User: The target is the eukaryotic small ribosomal subunit protein uS9.

Target sequence: MATPATESVQCFGRKKTAVAVTHCKRGRGLIKVNGSPIELVKPEILRYKAFEPILLLGRHRFVGVDMRIRVRGGGKTSQIYAIRQSIAKALVAYYQKYVDEQAKKEVKDILMRYDRTLLVADPRRCEPKKFGGRGARSRFQKSYR

Starting minibinder: EESPDEFYWNMTDEEFEEFLDFLLAQIARLDREYPDIGPEEYEEFSAWVFRRFYEIMMERRRQ

Predicted structure:
Amino acid sequence: MATPATESVQCFGRKKTAVAVTHCKRGRGLIKVNGSPIELVKPEILRYKAFEPILLLGRHRFVGVDMRIRVRGGGKTSQIYAIRQSIAKALVAYYQKYVDEQAKKEVKDILMRYDRTLLVADPRRCEPKKFGGRGARSRFQKSYR
Amino acid sequence: EESPDEFYWNMTDEEFEEFLDFLLAQIARLDREYPDIGPEEYEEFSAWVFRRFYEIMMERRRQ
Repeated sequence: MATPATESVQCFGRKKTAVAVTHCKRGRGLIKVNGSPIELVKPEILRYKAFEPILLLGRHRFVGVDMRIRVRGGGKTSQIYAIRQSIAKALVAYYQKYVDEQAKKEVKDILMRYDRTLLVADPRRCEPKKFGGRGARSRFQKSYR
Repeated sequence: EESPDEFYWNMTDEEFEEFLDFLLAQIARLDREYPDIGPEEYEEFSAWVFRRFYEIMMERRRQ
């Protein structure tokens, strides 16, 4: 059996009120932010921050995927940080779902050693209590009926 | 019926804007109600958001 026609994952990254959504699928290495190539992302002085996952992991890991990124909210700096997080999370999720666990672990380790905020939305260490024993899923689902 | 992966990759620009509005609203609620949520619960929240929006959109198509 050949690979499925739509090998894709969806992730989002955030920083403060900024959110970046990434749809990543098997492809040819095209990465776009709000319809434009990632190489043109603004502001120019922070462009390298958006590139950090690619620079850390090497372009060879990204030539097999296409990513469509949309970002909203927050200020320009926060948007760049949201974008870099969403790219990192998307590649890790893609490797977990469609490559193998060892390759995913290697990628995750590289990102975590450099800057854990690439994969963790908020590095706060304080979690006063996990919802009294029930998962957050039921609370979130209920409030959207 | 379109699978979740197909839905998200093939979304129209209008659907994508609606998804972004949905996502921002959920994040605002999360920050207000659960400011100290841990990483594991945050991942559950993320997965729930994508699944829930897909369910809403498929239900609309049936009606």

All structures and binding outcomes here come from computational prediction rather than measurement. What does the binder substitution p.Glu17Tyr do?

Expert: It ranks worse than the starting design. Binder Glu17 forms salt bridges with target Arg70 and Arg72, whereas tyrosine only lies against Arg72 and hydrogen-bonds to it. Losing the charge probably hurts.

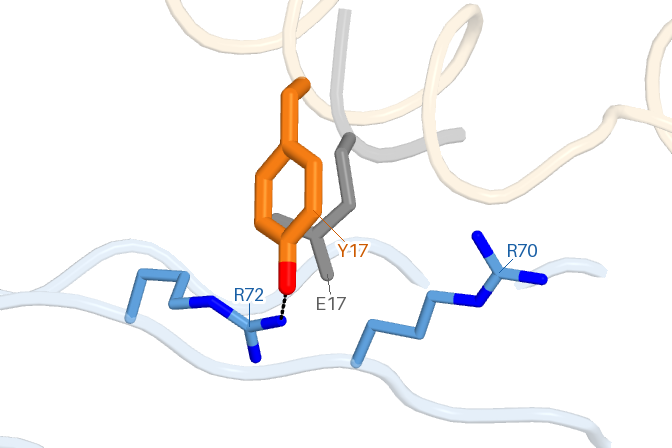
The p.Glu17Tyr site, with the old side chain gray, the new one orange, and target Arg70 and Arg72 blue. The close-ups each come from a single predicted structure, whose polar contacts are dashed; only those that persist from model to model count as bonds in the text.

User: What about p.Leu24Val?

Expert: The score is essentially unchanged, so the starting design stays. Binder Leu24 rests on target Val19, which the shorter valine hardly reaches, suggesting that this contact has some slack.

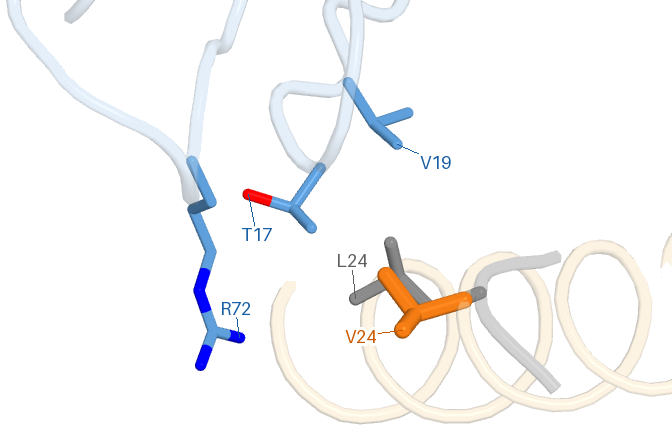
The p.Leu24Val site with target Thr17, Val19 and Arg72.

User: And p.Phe50Val?

Expert: This variant comes out behind in the prediction. Phe50, in the binder's third helix, covers target strand residues Gln10, Cys11, Phe12 and Val21. Valine is probably too small to do so, though the variant cannot be placed reliably on the target.

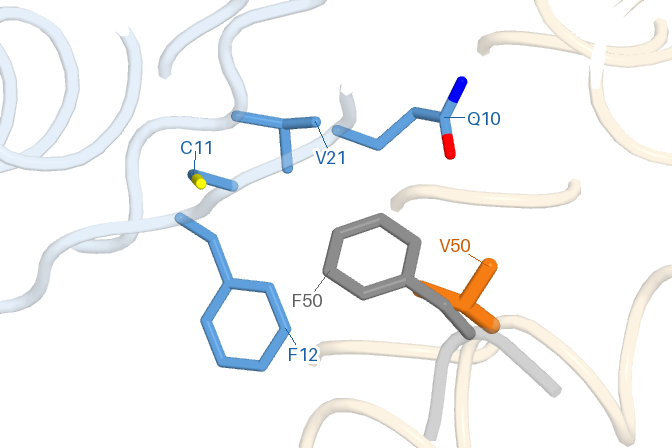
Target Gln10, Cys11, Phe12 and Val21 around p.Phe50Val.

User: How does p.Pro4Leu/p.Gly38Ser fare?

Expert: It is superior by the score and becomes the running best. Binder Leu4 grazes target Gln10, where proline had no lasting contact, and loop position 38 trades a faint contact with target Glu127 for one with Phe131. The salt bridge from binder Asp21 to target Arg72 disappears. These contacts do not explain the gain.

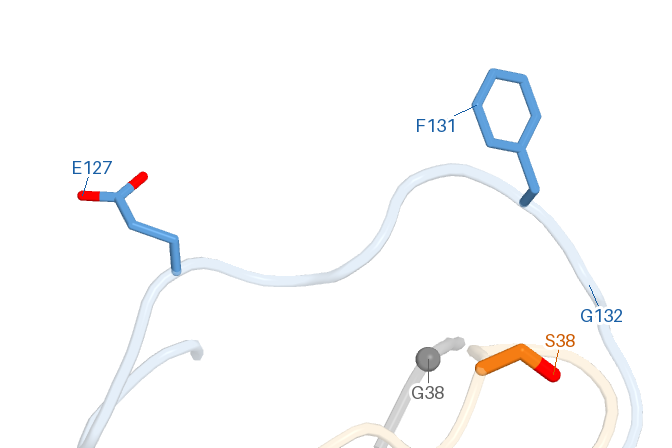
The p.Gly38Ser site with target Glu127, Phe131 and Gly132.

User: What happens with p.Leu20Asp/p.Phe50Gln?

Expert: Predicted affinity falls sharply from the running best. Binder Leu20 lies against target Arg72 and Phe50 covers the patch around target Phe12, but the variant has no dependable placement. Making both positions polar plausibly removes important hydrophobic contact.

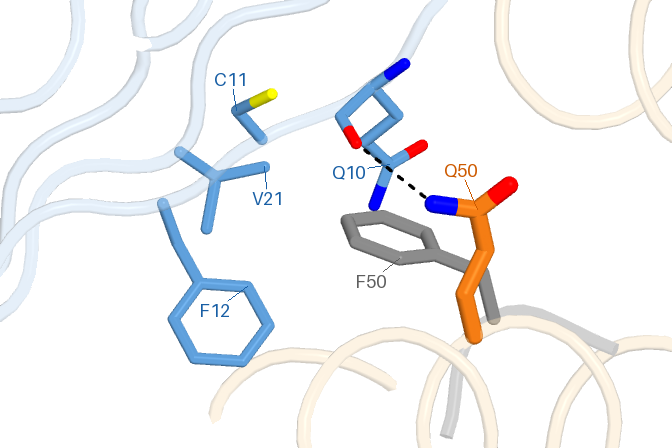
Target Gln10, Cys11, Phe12 and Val21 around p.Phe50Gln.

User: And with p.Ile27Leu/p.Phe50Tyr?

Expert: It scores far below the running best. Binder Leu27 keeps isoleucine's contacts with target Phe12 and Arg14. Tyr50 hydrogen-bonds to the target's Cys11 backbone but leaves Val21, and binder Asp5 loses its links to target Ser8, Lys97 and Tyr98. The added hydroxyl may fit poorly, although Leu27 could also be responsible.

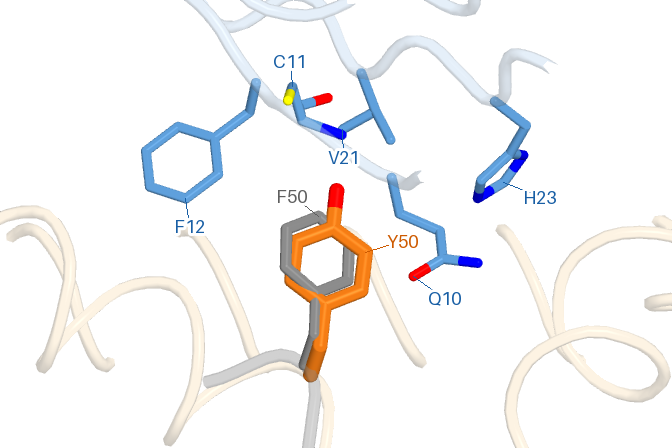
The p.Phe50Tyr site with target Gln10, Cys11, Phe12, Val21 and His23.

User: What does p.Met11Ala/p.Ser38Gly do?

Expert: It ranks worse. Binder Ala11 brushes target Arg68, where methionine had no stable partner, and restoring Gly38 removes the light touch on target Phe131. Glycine may loosen the binder's loop, but the contacts offer little explanation and neither substitution is isolated.

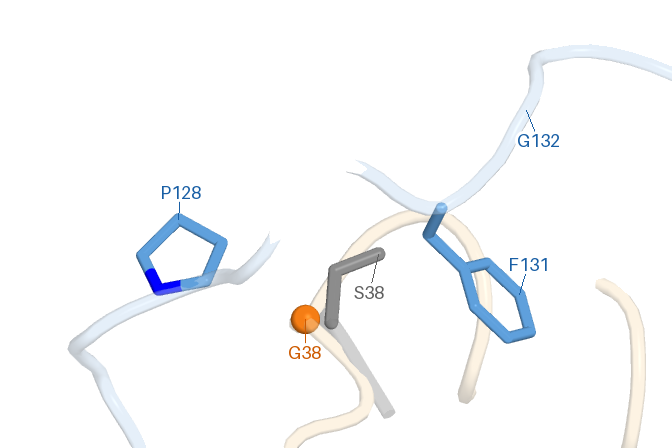
The p.Ser38Gly site with target Pro128, Phe131 and Gly132.

User: How about p.Glu17Gln/p.Glu41Tyr?

Expert: The pair is inferior by the score. Binder Gln17 gives up the salt bridge to target Arg72, and Tyr41 loses glutamate's marginal contacts with target Ala136, Arg137 and Phe140. The binder also shifts on the target, so the lost charge pairing may be only part of the cause.

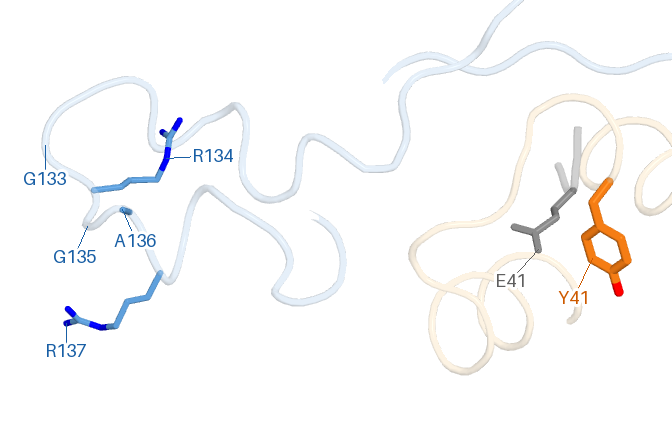
Target residues Gly133 through Arg137 near p.Glu41Tyr.

User: And p.Phe16Trp/p.Glu17Gln?

Expert: Predicted affinity falls. Binder Trp16 retains phenylalanine's contacts with target Val21 and Arg70 and adds His23, while Gln17 again loses the bridge to target Arg72. Any benefit from the larger ring apparently fails to compensate.

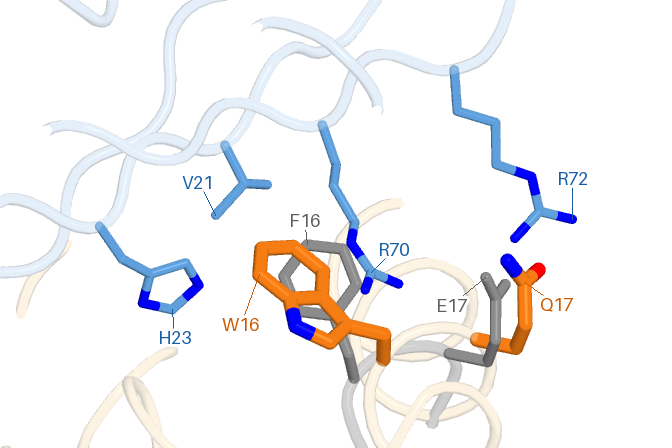
The p.Phe16Trp/p.Glu17Gln sites with target Val21, His23, Arg70 and Arg72.

User: What comes of p.Glu41His/p.Phe50Gly?

Expert: It comes out far behind in the prediction, with no trustworthy bound arrangement. Binder Glu41 only skims the target, so stripping away the well-engaged Phe50 ring is the likelier cause, though the two effects are not separated.

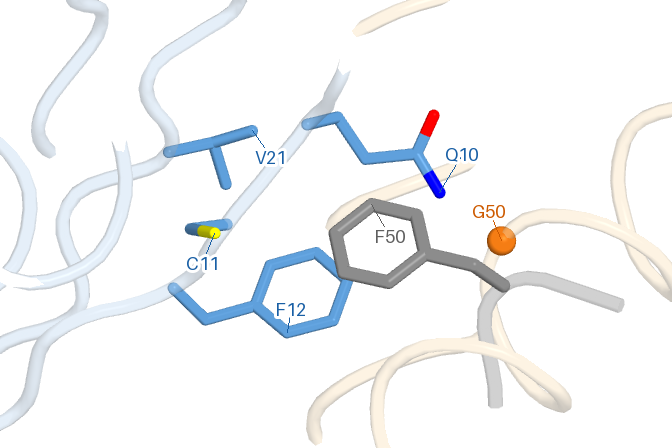
Target Gln10, Cys11, Phe12 and Val21 around p.Phe50Gly.

User: What about p.Phe16Asp?

Expert: It scores far above the running best and takes its place. Phe16, in the binder's second helix, lies against target Val21 and Arg70. Aspartate leaves Val21 but stays against Arg70 and forms a salt bridge with it, as binder Asp13 loses its own. Binder Asp21 also regains its bridge to target Arg72. An acid seems to suit this arginine-rich strand better than an aromatic ring.

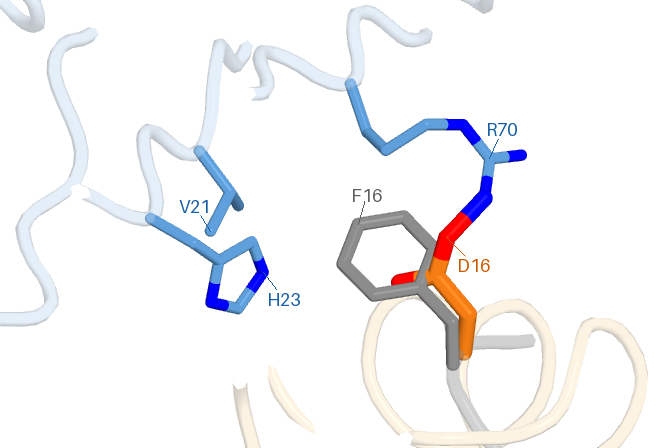
The p.Phe16Asp site with target Val21, His23 and Arg70.

User: How does p.Trp9Tyr/p.Ile56Tyr compare?

Expert: It ranks worse than the new running best. Binder Trp9 spans target His23, Lys25, Asp66 and Arg68, with a backbone hydrogen bond to Arg68, while tyrosine reaches only Thr6 and Lys25. Binder position 56 loses just a fleeting contact with target Tyr144, so the smaller ring at 9 is the more plausible cause.

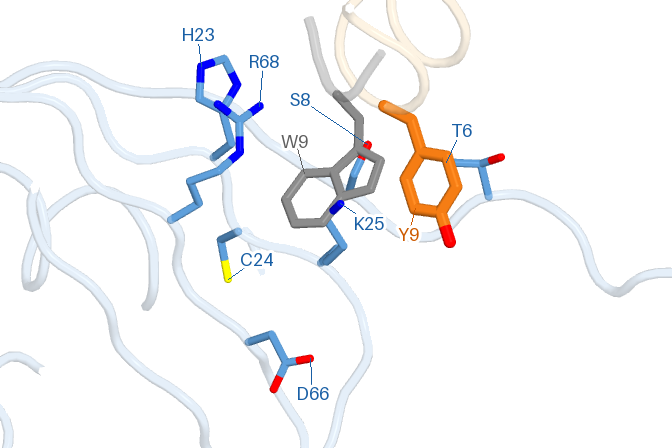
Target Thr6, His23, Lys25, Asp66 and Arg68 around p.Trp9Tyr.

User: And p.Asp5Ser/p.Tyr42Val?

Expert: This variant scores below the running best. Binder Asp5 forms a salt bridge with target Lys97 and hydrogen bonds with Gln10 and Tyr98, whereas serine turns to Thr6 and Ser8. Target Phe12 loses contact with both binder position 42 and Phe50. Either set of losses could matter.

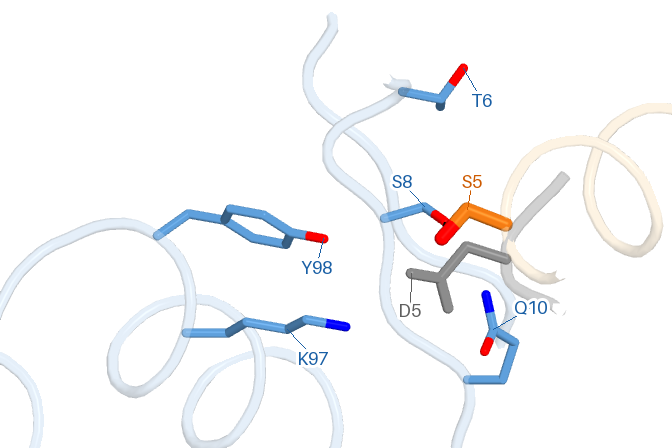
The p.Asp5Ser site with target Thr6, Ser8, Gln10, Lys97 and Tyr98.

User: What does p.Gln26Ser do?

Expert: It ranks about level, and the running best keeps Gln26. Neither side chain holds a persistent target contact in this comparison, which fits the outcome.

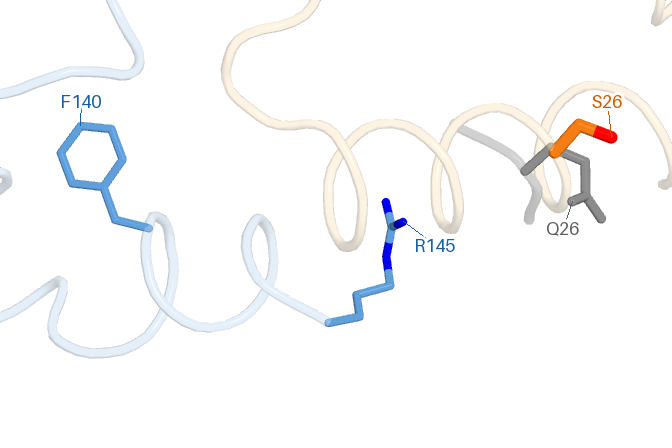
The p.Gln26Ser site with target Phe140 and Arg145.

User: How about p.Leu20Met/p.Ser46Glu?

Expert: Predicted affinity rises, and both substitutions join the running best. Binder Met20 meets target Val21, Arg70 and Arg72 just as leucine does. Glu46 keeps serine's contact with target Phe12 and adds a salt bridge to Lys89. That bridge is an attractive explanation, but methionine may contribute too.

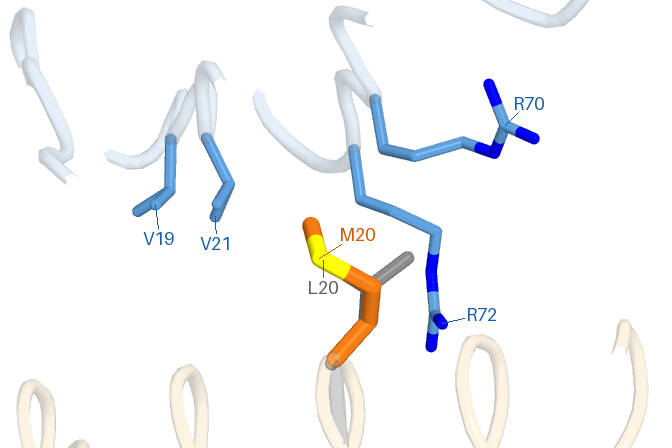
Target Val19, Val21, Arg70 and Arg72 around p.Leu20Met.

User: What happens with p.Asp31Tyr/p.Trp48Tyr?

Expert: It is far inferior by the score. Binder Tyr31 lies against target Arg14 and hydrogen-bonds to it, replacing aspartate's salt bridge. Tyr48 still meets target Phe140, as tryptophan does, but the binder as a whole moves. The lost charge, the smaller ring or both may unsettle it.

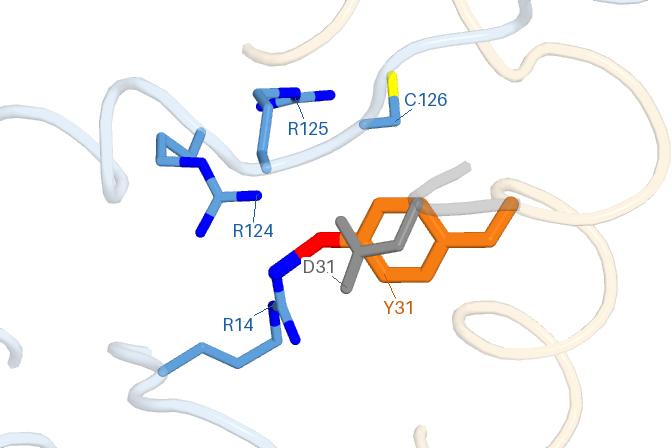
The p.Asp31Tyr site with target Arg14, Arg124, Arg125 and Cys126.

User: And p.Glu17Tyr/p.Glu46Ala?

Expert: It comes out behind in the prediction. Binder position 17 now only grazes target Arg72 with either side chain. Ala46 stays against target Phe12 but loses the bridge to Lys89, which binder Glu43 picks up. That replacement may be less useful, although Tyr17 could also account for the drop.

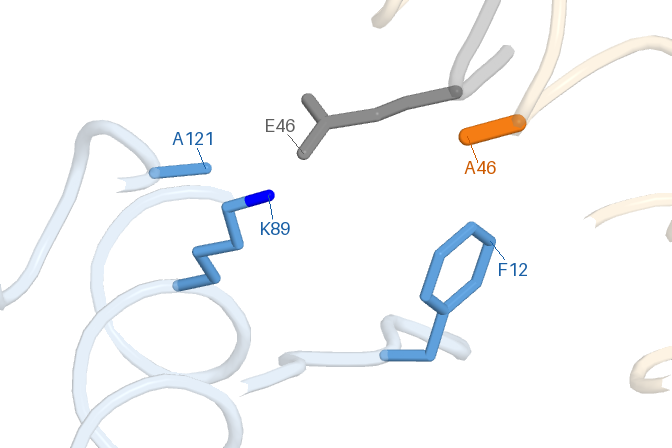
The p.Glu46Ala site with target Phe12, Lys89 and Ala121.

User: Which design is best overall?

Expert: The one carrying p.Pro4Leu/p.Phe16Asp/p.Leu20Met/p.Gly38Ser/p.Ser46Glu. It ranks far better than the start, and its interface is predicted with confidence.

Final sequence: EESLDEFYWNMTDEEDEEFMDFLLAQIARLDREYPDISPEEYEEFEAWVFRRFYEIMMERRRQ

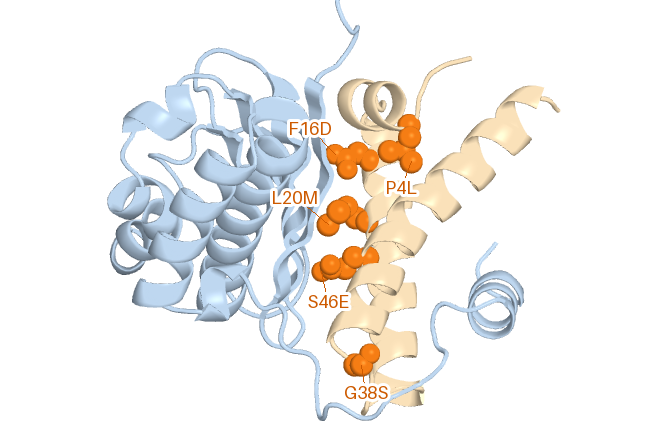
The final complex, with the target pale blue, the binder pale orange, and side chains that differ from the start as orange spheres.

User: What does this target want from a binder?

Expert: The predictions favor a hydrophobic center bordered by acids that meet the target's arginines and lysines. At the center, binder Phe50 covers target Gln10, Cys11, Phe12 and Val21, while binder Leu23, Ile27, Tyr42 and Phe45 also gather around target Phe12. Toward the edges, tryptophans appear preferable at binder position 9, against target His23 and Arg68, and at 48, against target Phe140.

Among the acids, the clearest preference is binder Asp16 facing target Arg70. Keeping Glu17 is also favored, though its salt bridges fade in later designs. Paired substitutions give less direct support to binder Asp5, Asp31 and Glu46, opposite target Lys97, Arg14 and Lys89 respectively, and to binder Leu4, Met20 and Ser38.

The predictions argue against neutralizing those acids, shrinking the tryptophans, or putting anything smaller or more polar at position 50, even tyrosine. Binder positions 24 and 26 look more forgiving, since each accepts a shorter side chain with little predicted change.